Designing a minibinder for ZapA

A methionine, flexible and oily, sits on a helix of the bacterial cell division protein ZapA, our target, in a site rich in leucines and alanines.

Target sequence: MSQQRIEVSLAGQKITLATSAEHEPLLRAACVLVDEQIQLAISGGNRSIERASMMAALKIAGDLITLQKNQTQQSNSSNVSSDEITRLQSEIRALEDQVDALMQTLSLPGSPRPIVP

Starting binder, a 65-residue, three-helix miniprotein: MSIREQIKAAREFLEMLKKFLKESKDSEELFKKALAVAIALAFLLSGGGSPKEAKEFFESMMKNI

In silico complex, binder last:
């Protein structure tokens, strides 16, 4: 009774997730947002579903940080969070560069799937 | 809920993503782990859950993915 299984479509694949009835609407909304970001990452030149999913995660993290920046500026509740936001955005960009480099190392010869525009 | 706590949670998820990228040996495993991170971050971004709930949900997803 506390957990239910739902099927969602992510990157054209059916994924089964367990969730509570209370969290199911939030989980479905999160999956829609994730799928949208994966599709945008593919359109933006990410060549594999694995890379696109990594870039989608980084994009969503960046959007979350930007949202917190805007809320901080409106409330002016913490001056420290402005510097931390900038630093975290730089870390996200560094992770994006690391994703490219590590995916080249991890992308074994048997799995290159270039995405044609 | 605290802005600092939300930023800390986002950093923790990013650190987990970095660890997955470094430790994963195949692309299917990495794909599933990246999805779990992305969904947890999207759950937090939607504003319906706290950082603690996002972490608990992430851990539950990792068991089921």
């Amino acid at each position: 009774m506390s957990q239910q299984r739902i099927e969602v479509s992510l990157a054209g694949q059916k994924i089964t997730l367990a969730t509570s009835a209370e969290h199911e609407p939030l989980l479905r909304a999160a999956c829609v947002l994730v799928d949208e970001q994966i599709q945008l990452a593919i359109s933006g030149g990410n060549r594999s579903i694995e890379r696109a999913s990594m870039m989608a995660a980084l994009k969503i993290a960046g959007d979350l940080i930007t949202l917190q920046k805007n809320q901080t500026q409106q409330s002016n509740s913490s001056n420290v969070s402005s510097d931390e936001i900038t630093r975290l955005q730089s870390e996200i960009r560094a992770l994006e560069d690391q994703v490219d480099a590590l995916m080249q190392t991890l992308s074994l010869p048997g799995s290159p799937r270039p995405i044609v525009p | 809920m605290s802005i600092r706590e939300q930023i800390k949670a986002a950093r923790e998820f990013l650190e987990m993503l970095k660890k997955f990228l470094k430790e994963s040996k195949d692309s299917e495993e990495l794909f599933k782990k990246a999805l779990a991170v992305a969904i947890a971050l999207a759950f937090l971004l939607s504003g319906g859950g706290s950082p603690k709930e996002a972490k608990e949900f992430f851990e539950s997803m990792m068991k089921n993915i």

All structures and outcomes here are computed, with no experiment behind them. Mutated residues belong to the binder, and the partners they touch to the target.

1. Q: Ser24 grazes Leu106, while Phe31 contacts Ala11, Gln13, Ile49, Glu50 and Ser53. With p.Ser24Thr and p.Phe31Val, would the complex be more or less stable? A: About equally stable, by prediction, so the start remains the running best. Val31 keeps only Ile49 and Glu50, suggesting that the ring is dispensable.

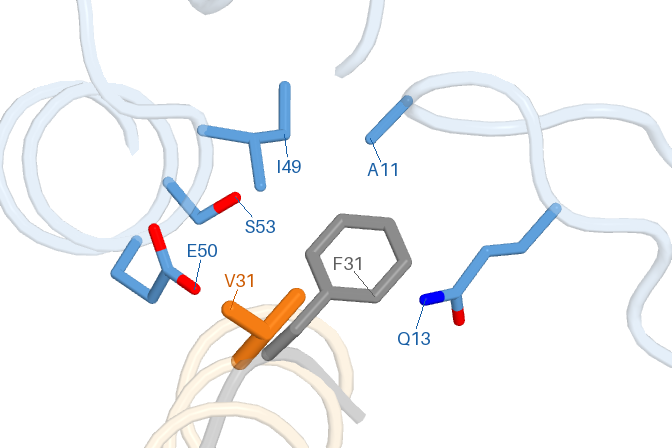
Mutation p.Phe31Val near target Ile49 and Glu50, with the old side chain gray, the new orange and target residues blue. Here and below, any dashes link polar atoms that lie close in one sampled model; the discussion ignores those that don't recur across predictions.

2. Q: Leu17 touches Met54 and Leu58, and Leu44 touches Leu64. Do p.Leu17Phe and p.Leu44Tyr compromise recognition? A: Yes, predicted recognition suffers. Phe17 adds Leu95 and Val99, but binder Leu14, Leu21 and Ser27 lose contacts, perhaps displaced by the added bulk.

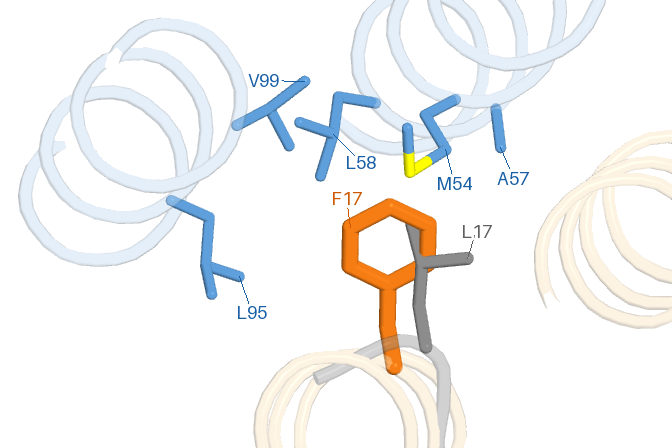
Mutation p.Leu17Phe near target Met54, Leu58 and Val99.

3. Q: Leu41 rests on Ile60 and Ala61, and Leu45 on Asp63 and Leu64. Would binding be better or worse after p.Leu41Ile and p.Leu45Tyr? A: Worse, the model suggests. Tyr45 gains Leu33 and Ile60, yet binder Ser27 loses its hydrogen bond to Glu50, possibly because the second helix shifts.

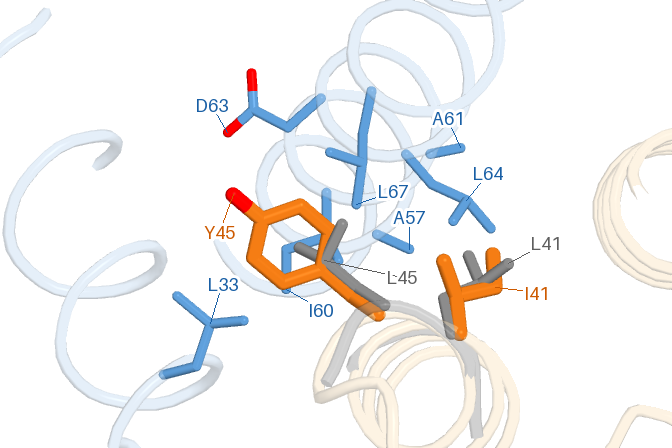
Mutations p.Leu45Tyr and p.Leu41Ile near target Ile60 and Leu64.

4. Q: Ile7 skims Ile65, Ile85 and Leu88, while Leu44 meets Leu64. Do p.Ile7Met and p.Leu44Phe bring stronger binding than the running best? A: No, predicted binding weakens. Met7 engages Gln68 and Ile85, and Phe44 keeps Leu64. Neighbouring binder Leu45 loses Asp63, hinting at disturbed packing.

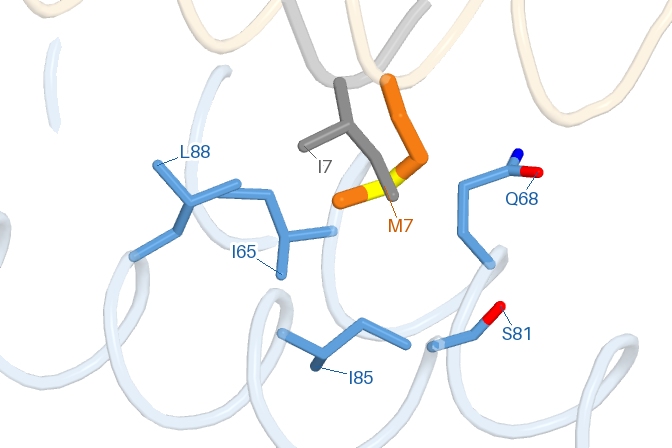
Mutation p.Ile7Met near target Gln68 and Ile85.

5. Q: Leu14 contacts Ala61, Ile92 and Leu95, and Phe57 contacts Leu27. Would p.Leu14Pro and p.Phe57Tyr make the complex more or less stable? A: Less stable, as modelled. Pro14 trades Leu95 for Leu58, and Tyr57 leaves Leu27 to hydrogen-bond with Thr19. A mid-helix proline may strain the backbone.

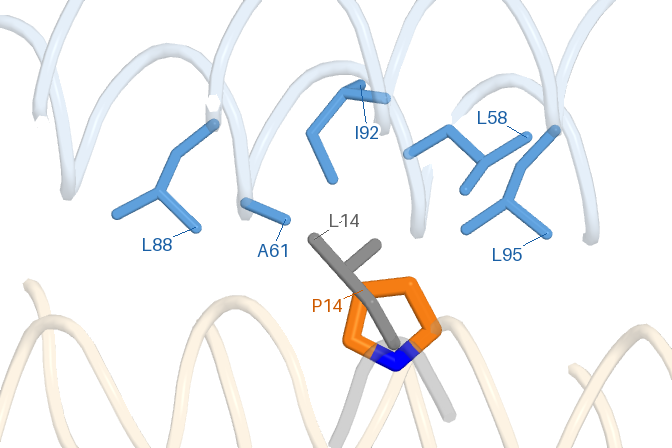
Mutation p.Leu14Pro near target Ala61 and Ile92.

6. Q: Lys18 lies against Leu95, and Ser24 grazes Leu106. Do p.Lys18Arg and p.Ser24Pro compromise recognition? A: No, predicted recognition is essentially unaffected, and the variant is not kept. Arg18 adds a salt bridge to Glu91, perhaps worth little where water competes, while Pro24 has no lasting contact.

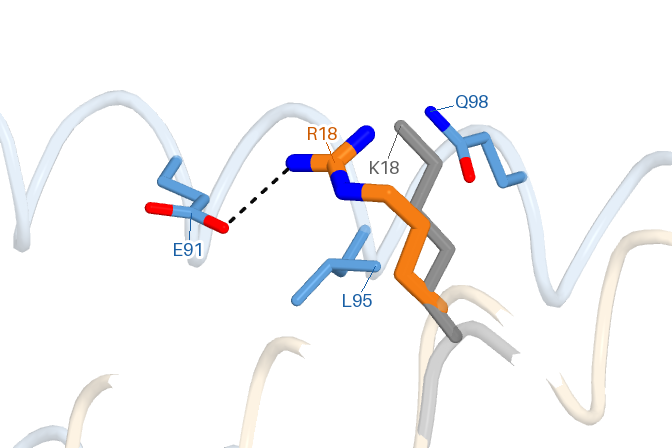
Mutation p.Lys18Arg near target Glu91 and Leu95.

7. Q: Lys18 meets Leu95, while Val37 hardly reaches Ala57. Would binding be better or worse after p.Lys18Tyr and p.Val37Phe? A: Far worse, by prediction. No reliable bound arrangement emerges, so contacts cannot explain why.

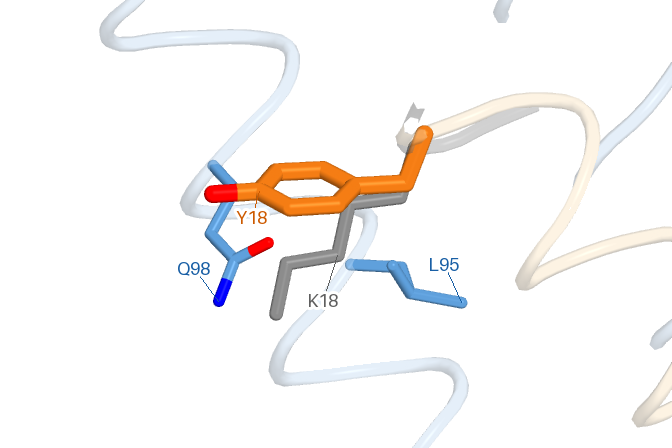
Mutation p.Lys18Tyr with target Leu95 and Gln98.

8. Q: Ile3 touches Gln68, and Leu21 touches Met54, Val99 and Leu102. Do p.Ile3Pro and p.Leu21Met bring stronger binding? A: Yes, far stronger binding is predicted, and this variant becomes the running best. Met21 adds Leu95 and Gln98, while Pro3 keeps Gln68. Flexible methionine may fit better between target helices, and proline may suit a helix's start, but their contributions cannot be separated.

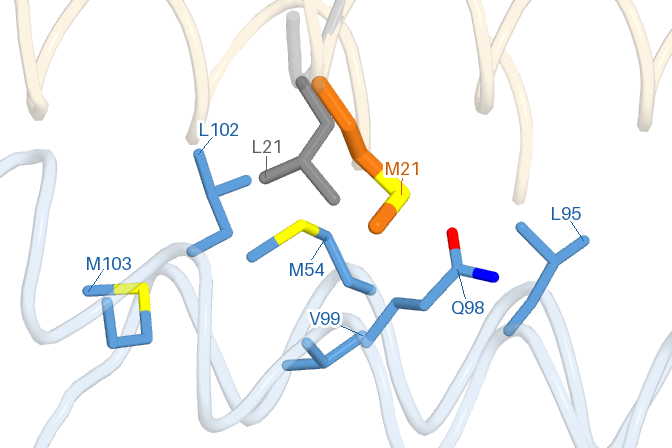
Mutation p.Leu21Met near target Met54, Gln98 and Val99.

9. Q: Phe31 contacts Ala11, Gln13, Ile49, Glu50 and Ser53, and Leu44 contacts Leu64. With p.Phe31Tyr and p.Leu44Ile, would the complex be more or less stable? A: Less stable, by computation. Tyr31 hydrogen-bonds to Gln13 but loses Ala11, and Ile44 keeps Leu64. Burying a hydroxyl, or branching near the helical backbone, may be costly.

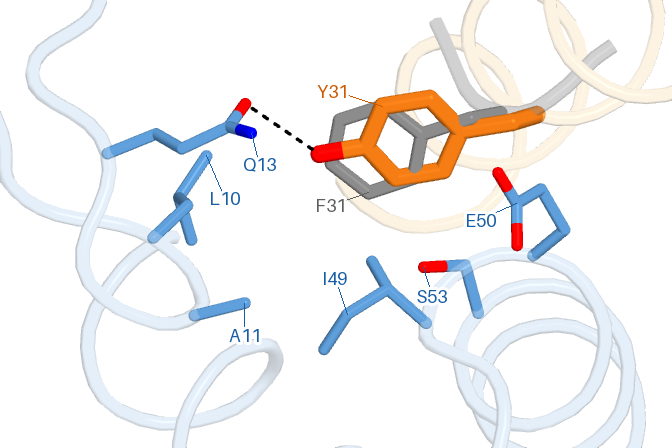
Mutation p.Phe31Tyr near target Ala11 and Gln13.

10. Q: Leu41 covers Ala57, Ile60 and Ala61, while Glu53 touches His23. Do p.Leu41Ile and p.Glu53Arg compromise recognition? A: Yes, modelled recognition is compromised. Arg53 forms a salt bridge with Glu22, but Ile41 loses Ala57 and binder Arg11 loses its bridge to Glu84. The losses apparently outweigh the gains.

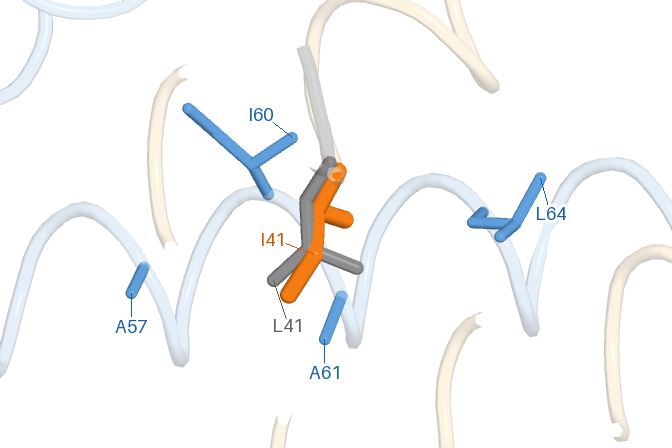
Mutation p.Leu41Ile near target Ala57, Ile60 and Ala61.

11. Q: Leu17 rests on Leu58, and Asp26 brushes Leu106. Would binding be better or worse after p.Leu17Ile and p.Asp26Glu? A: Worse, the prediction says. Glu26 stays peripheral, while Ile17 only skims Met54, Ala57 and Leu58, suggesting that shape matters even at equal size.

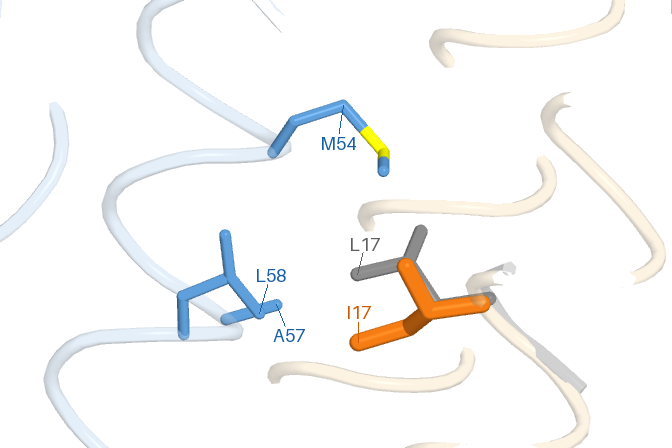
Mutation p.Leu17Ile near target Met54 and Leu58.

12. Q: Ala38 sits against Val34 and Ala57, while Ser46 grazes Leu26, Ala30 and Leu33. Do p.Ala38Val and p.Ser46Leu bring stronger binding? A: No, predicted binding weakens greatly. Val38 adds Ala56, and Leu46 engages Ala29, Ala30 and Leu33. However, binder Ala34 loses Met54 and binder Ile39 loses Cys31, so the bulk may wedge the helices apart.

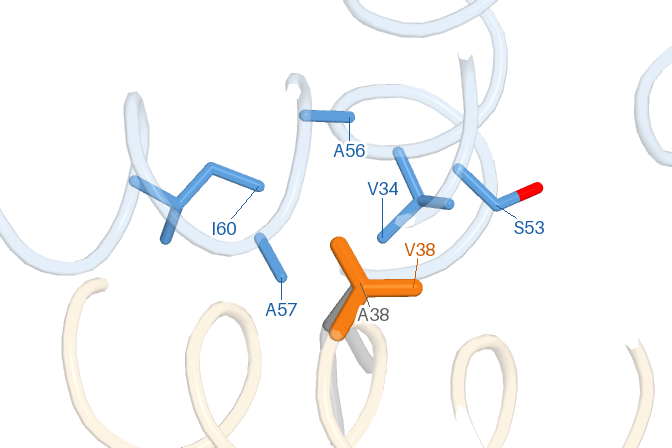
Mutation p.Ala38Val near target Val34 and Ala57.

13. Q: Leu41 contacts Ala57, Ile60 and Ala61, and Leu44 contacts Leu64. Would p.Leu41Phe and p.Leu44Ile leave the complex more or less stable? A: Far less stable, as modelled. Both positions keep their partners, but binder Leu14 loses Ala61, possibly crowded out by the ring.

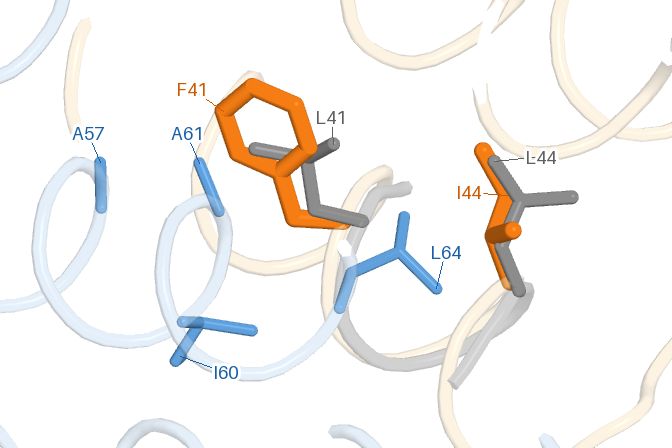
Mutations p.Leu41Phe and p.Leu44Ile near target Ala61 and Leu64.

14. Q: Leu45 meets Leu64, and Gly48 brushes Leu26. Do p.Leu45Ile and p.Gly48Pro compromise recognition? A: Yes, recognition is expected to suffer. Ile45 adds Asp63, while Pro48 has no steady partner. Contacts explain little here, though proline might restrict the loop.

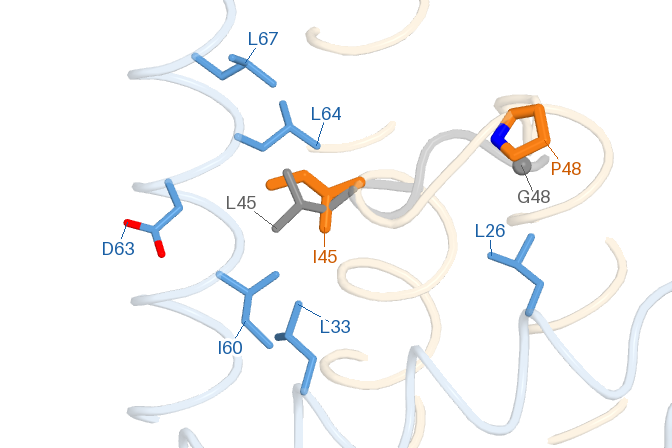
Mutations p.Leu45Ile and p.Gly48Pro with target Leu26 and Leu64.

15. Q: Pro3 touches Gln68, and Glu53 touches His23. Would binding be better or worse after p.Pro3Leu and p.Glu53Asp? A: Much worse, by prediction. Leu3 adds Thr72 and Asp53 keeps His23, but binder Ile7 loses Ile65 and binder Arg11 loses its Glu84 salt bridge. The first helix may sit less well.

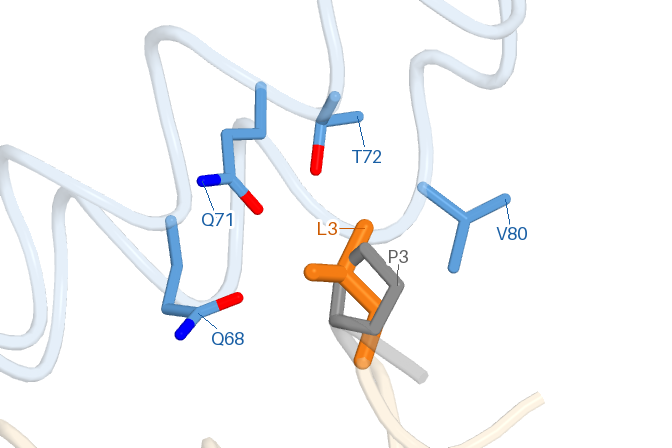
Mutation p.Pro3Leu near target Gln68 and Thr72.

16. Q: Leu17 lies against Leu58, and Phe57 against Leu27. Do p.Leu17Phe and p.Phe57His bring stronger binding? A: No, computed binding weakens. Phe17 adds Met54, Ala57 and Val99, while His57 swaps Leu27 for Thr19. Crowding at one site or lost hydrophobic contact at the other could be responsible.

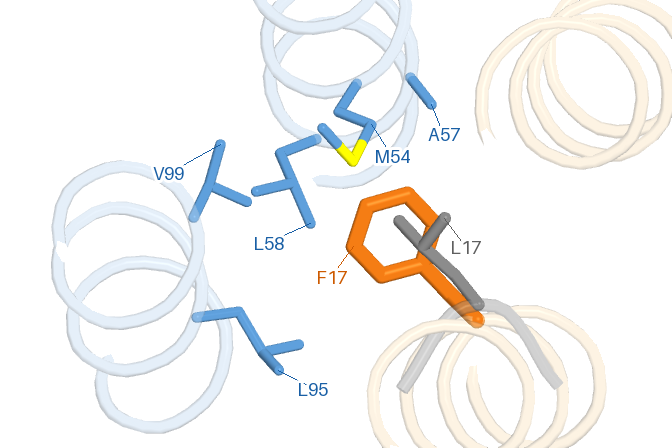
Mutation p.Leu17Phe near target Met54, Ala57 and Leu58.

17. Q: Gln6 touches Gln68, and Ser27 hydrogen-bonds to Glu50. With p.Gln6Asn and p.Ser27Pro, would the complex be more or less stable? A: More stable, by prediction, making this the running best. Asn6 hydrogen-bonds to Gln68, while Pro27 touches Glu50 without serine's bond. The shorter amide may help, or proline may steady the second helix's start.

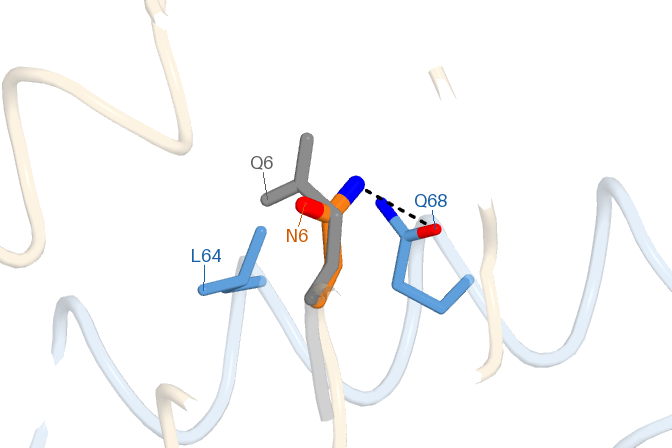
Mutation p.Gln6Asn near target Leu64 and Gln68.

18. Q: Leu17 contacts Leu58, and Glu53 now hydrogen-bonds to His23. Do p.Leu17Thr and p.Glu53Asn compromise recognition? A: Yes, severely, in the model. Thr17 merely grazes Met54 and Leu58, as Asn53 does His23, so both may be too short.

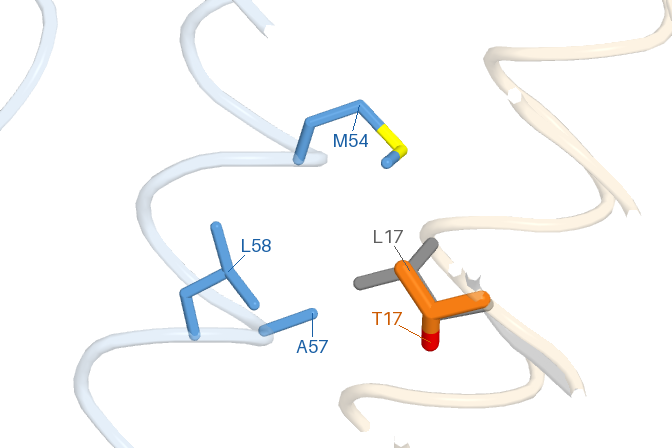
Mutation p.Leu17Thr near target Met54 and Leu58.

The best design is variant 17, carrying p.Ile3Pro, p.Gln6Asn, p.Leu21Met and p.Ser27Pro. Its interface is confidently modelled, and its predicted binding far exceeds that of the start.

Final sequence: MSPRENIKAAREFLEMLKKFMKESKDPEELFKKALAVAIALAFLLSGGGSPKEAKEFFESMMKNI

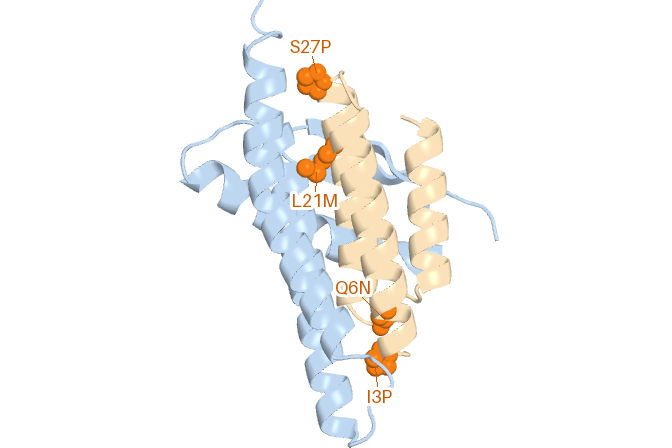
The final complex, with the target pale blue, the binder pale orange and side chains that differ from the start as orange spheres.

What does ZapA want from a binder? The predictions favor a closely fitted hydrophobic face, although paired mutations make each positional preference an inference. On the binder's first helix, that means Leu14 against Ala61 and Ile92, Leu17 against Leu58, and Met21 against Met54, Val99 and Leu102. On the second, it means small Ala38 against Val34 and Ala57, then leucines at 41, 44 and 45 along target Ile60 to Leu64. Binder position 31 appears to tolerate valine.

At the edges, the predictions favor binder Phe57 on Leu27, hydrogen bonds from binder Asn6 to Gln68 and binder Glu53 to His23, and prolines where helices begin, at 3 and 27. They disfavor variants with a mid-helix proline, added bulk at 38 and 46, or aromatic or beta-branched replacements for the leucines at 17, 41, 44 and 45, even when these add contacts.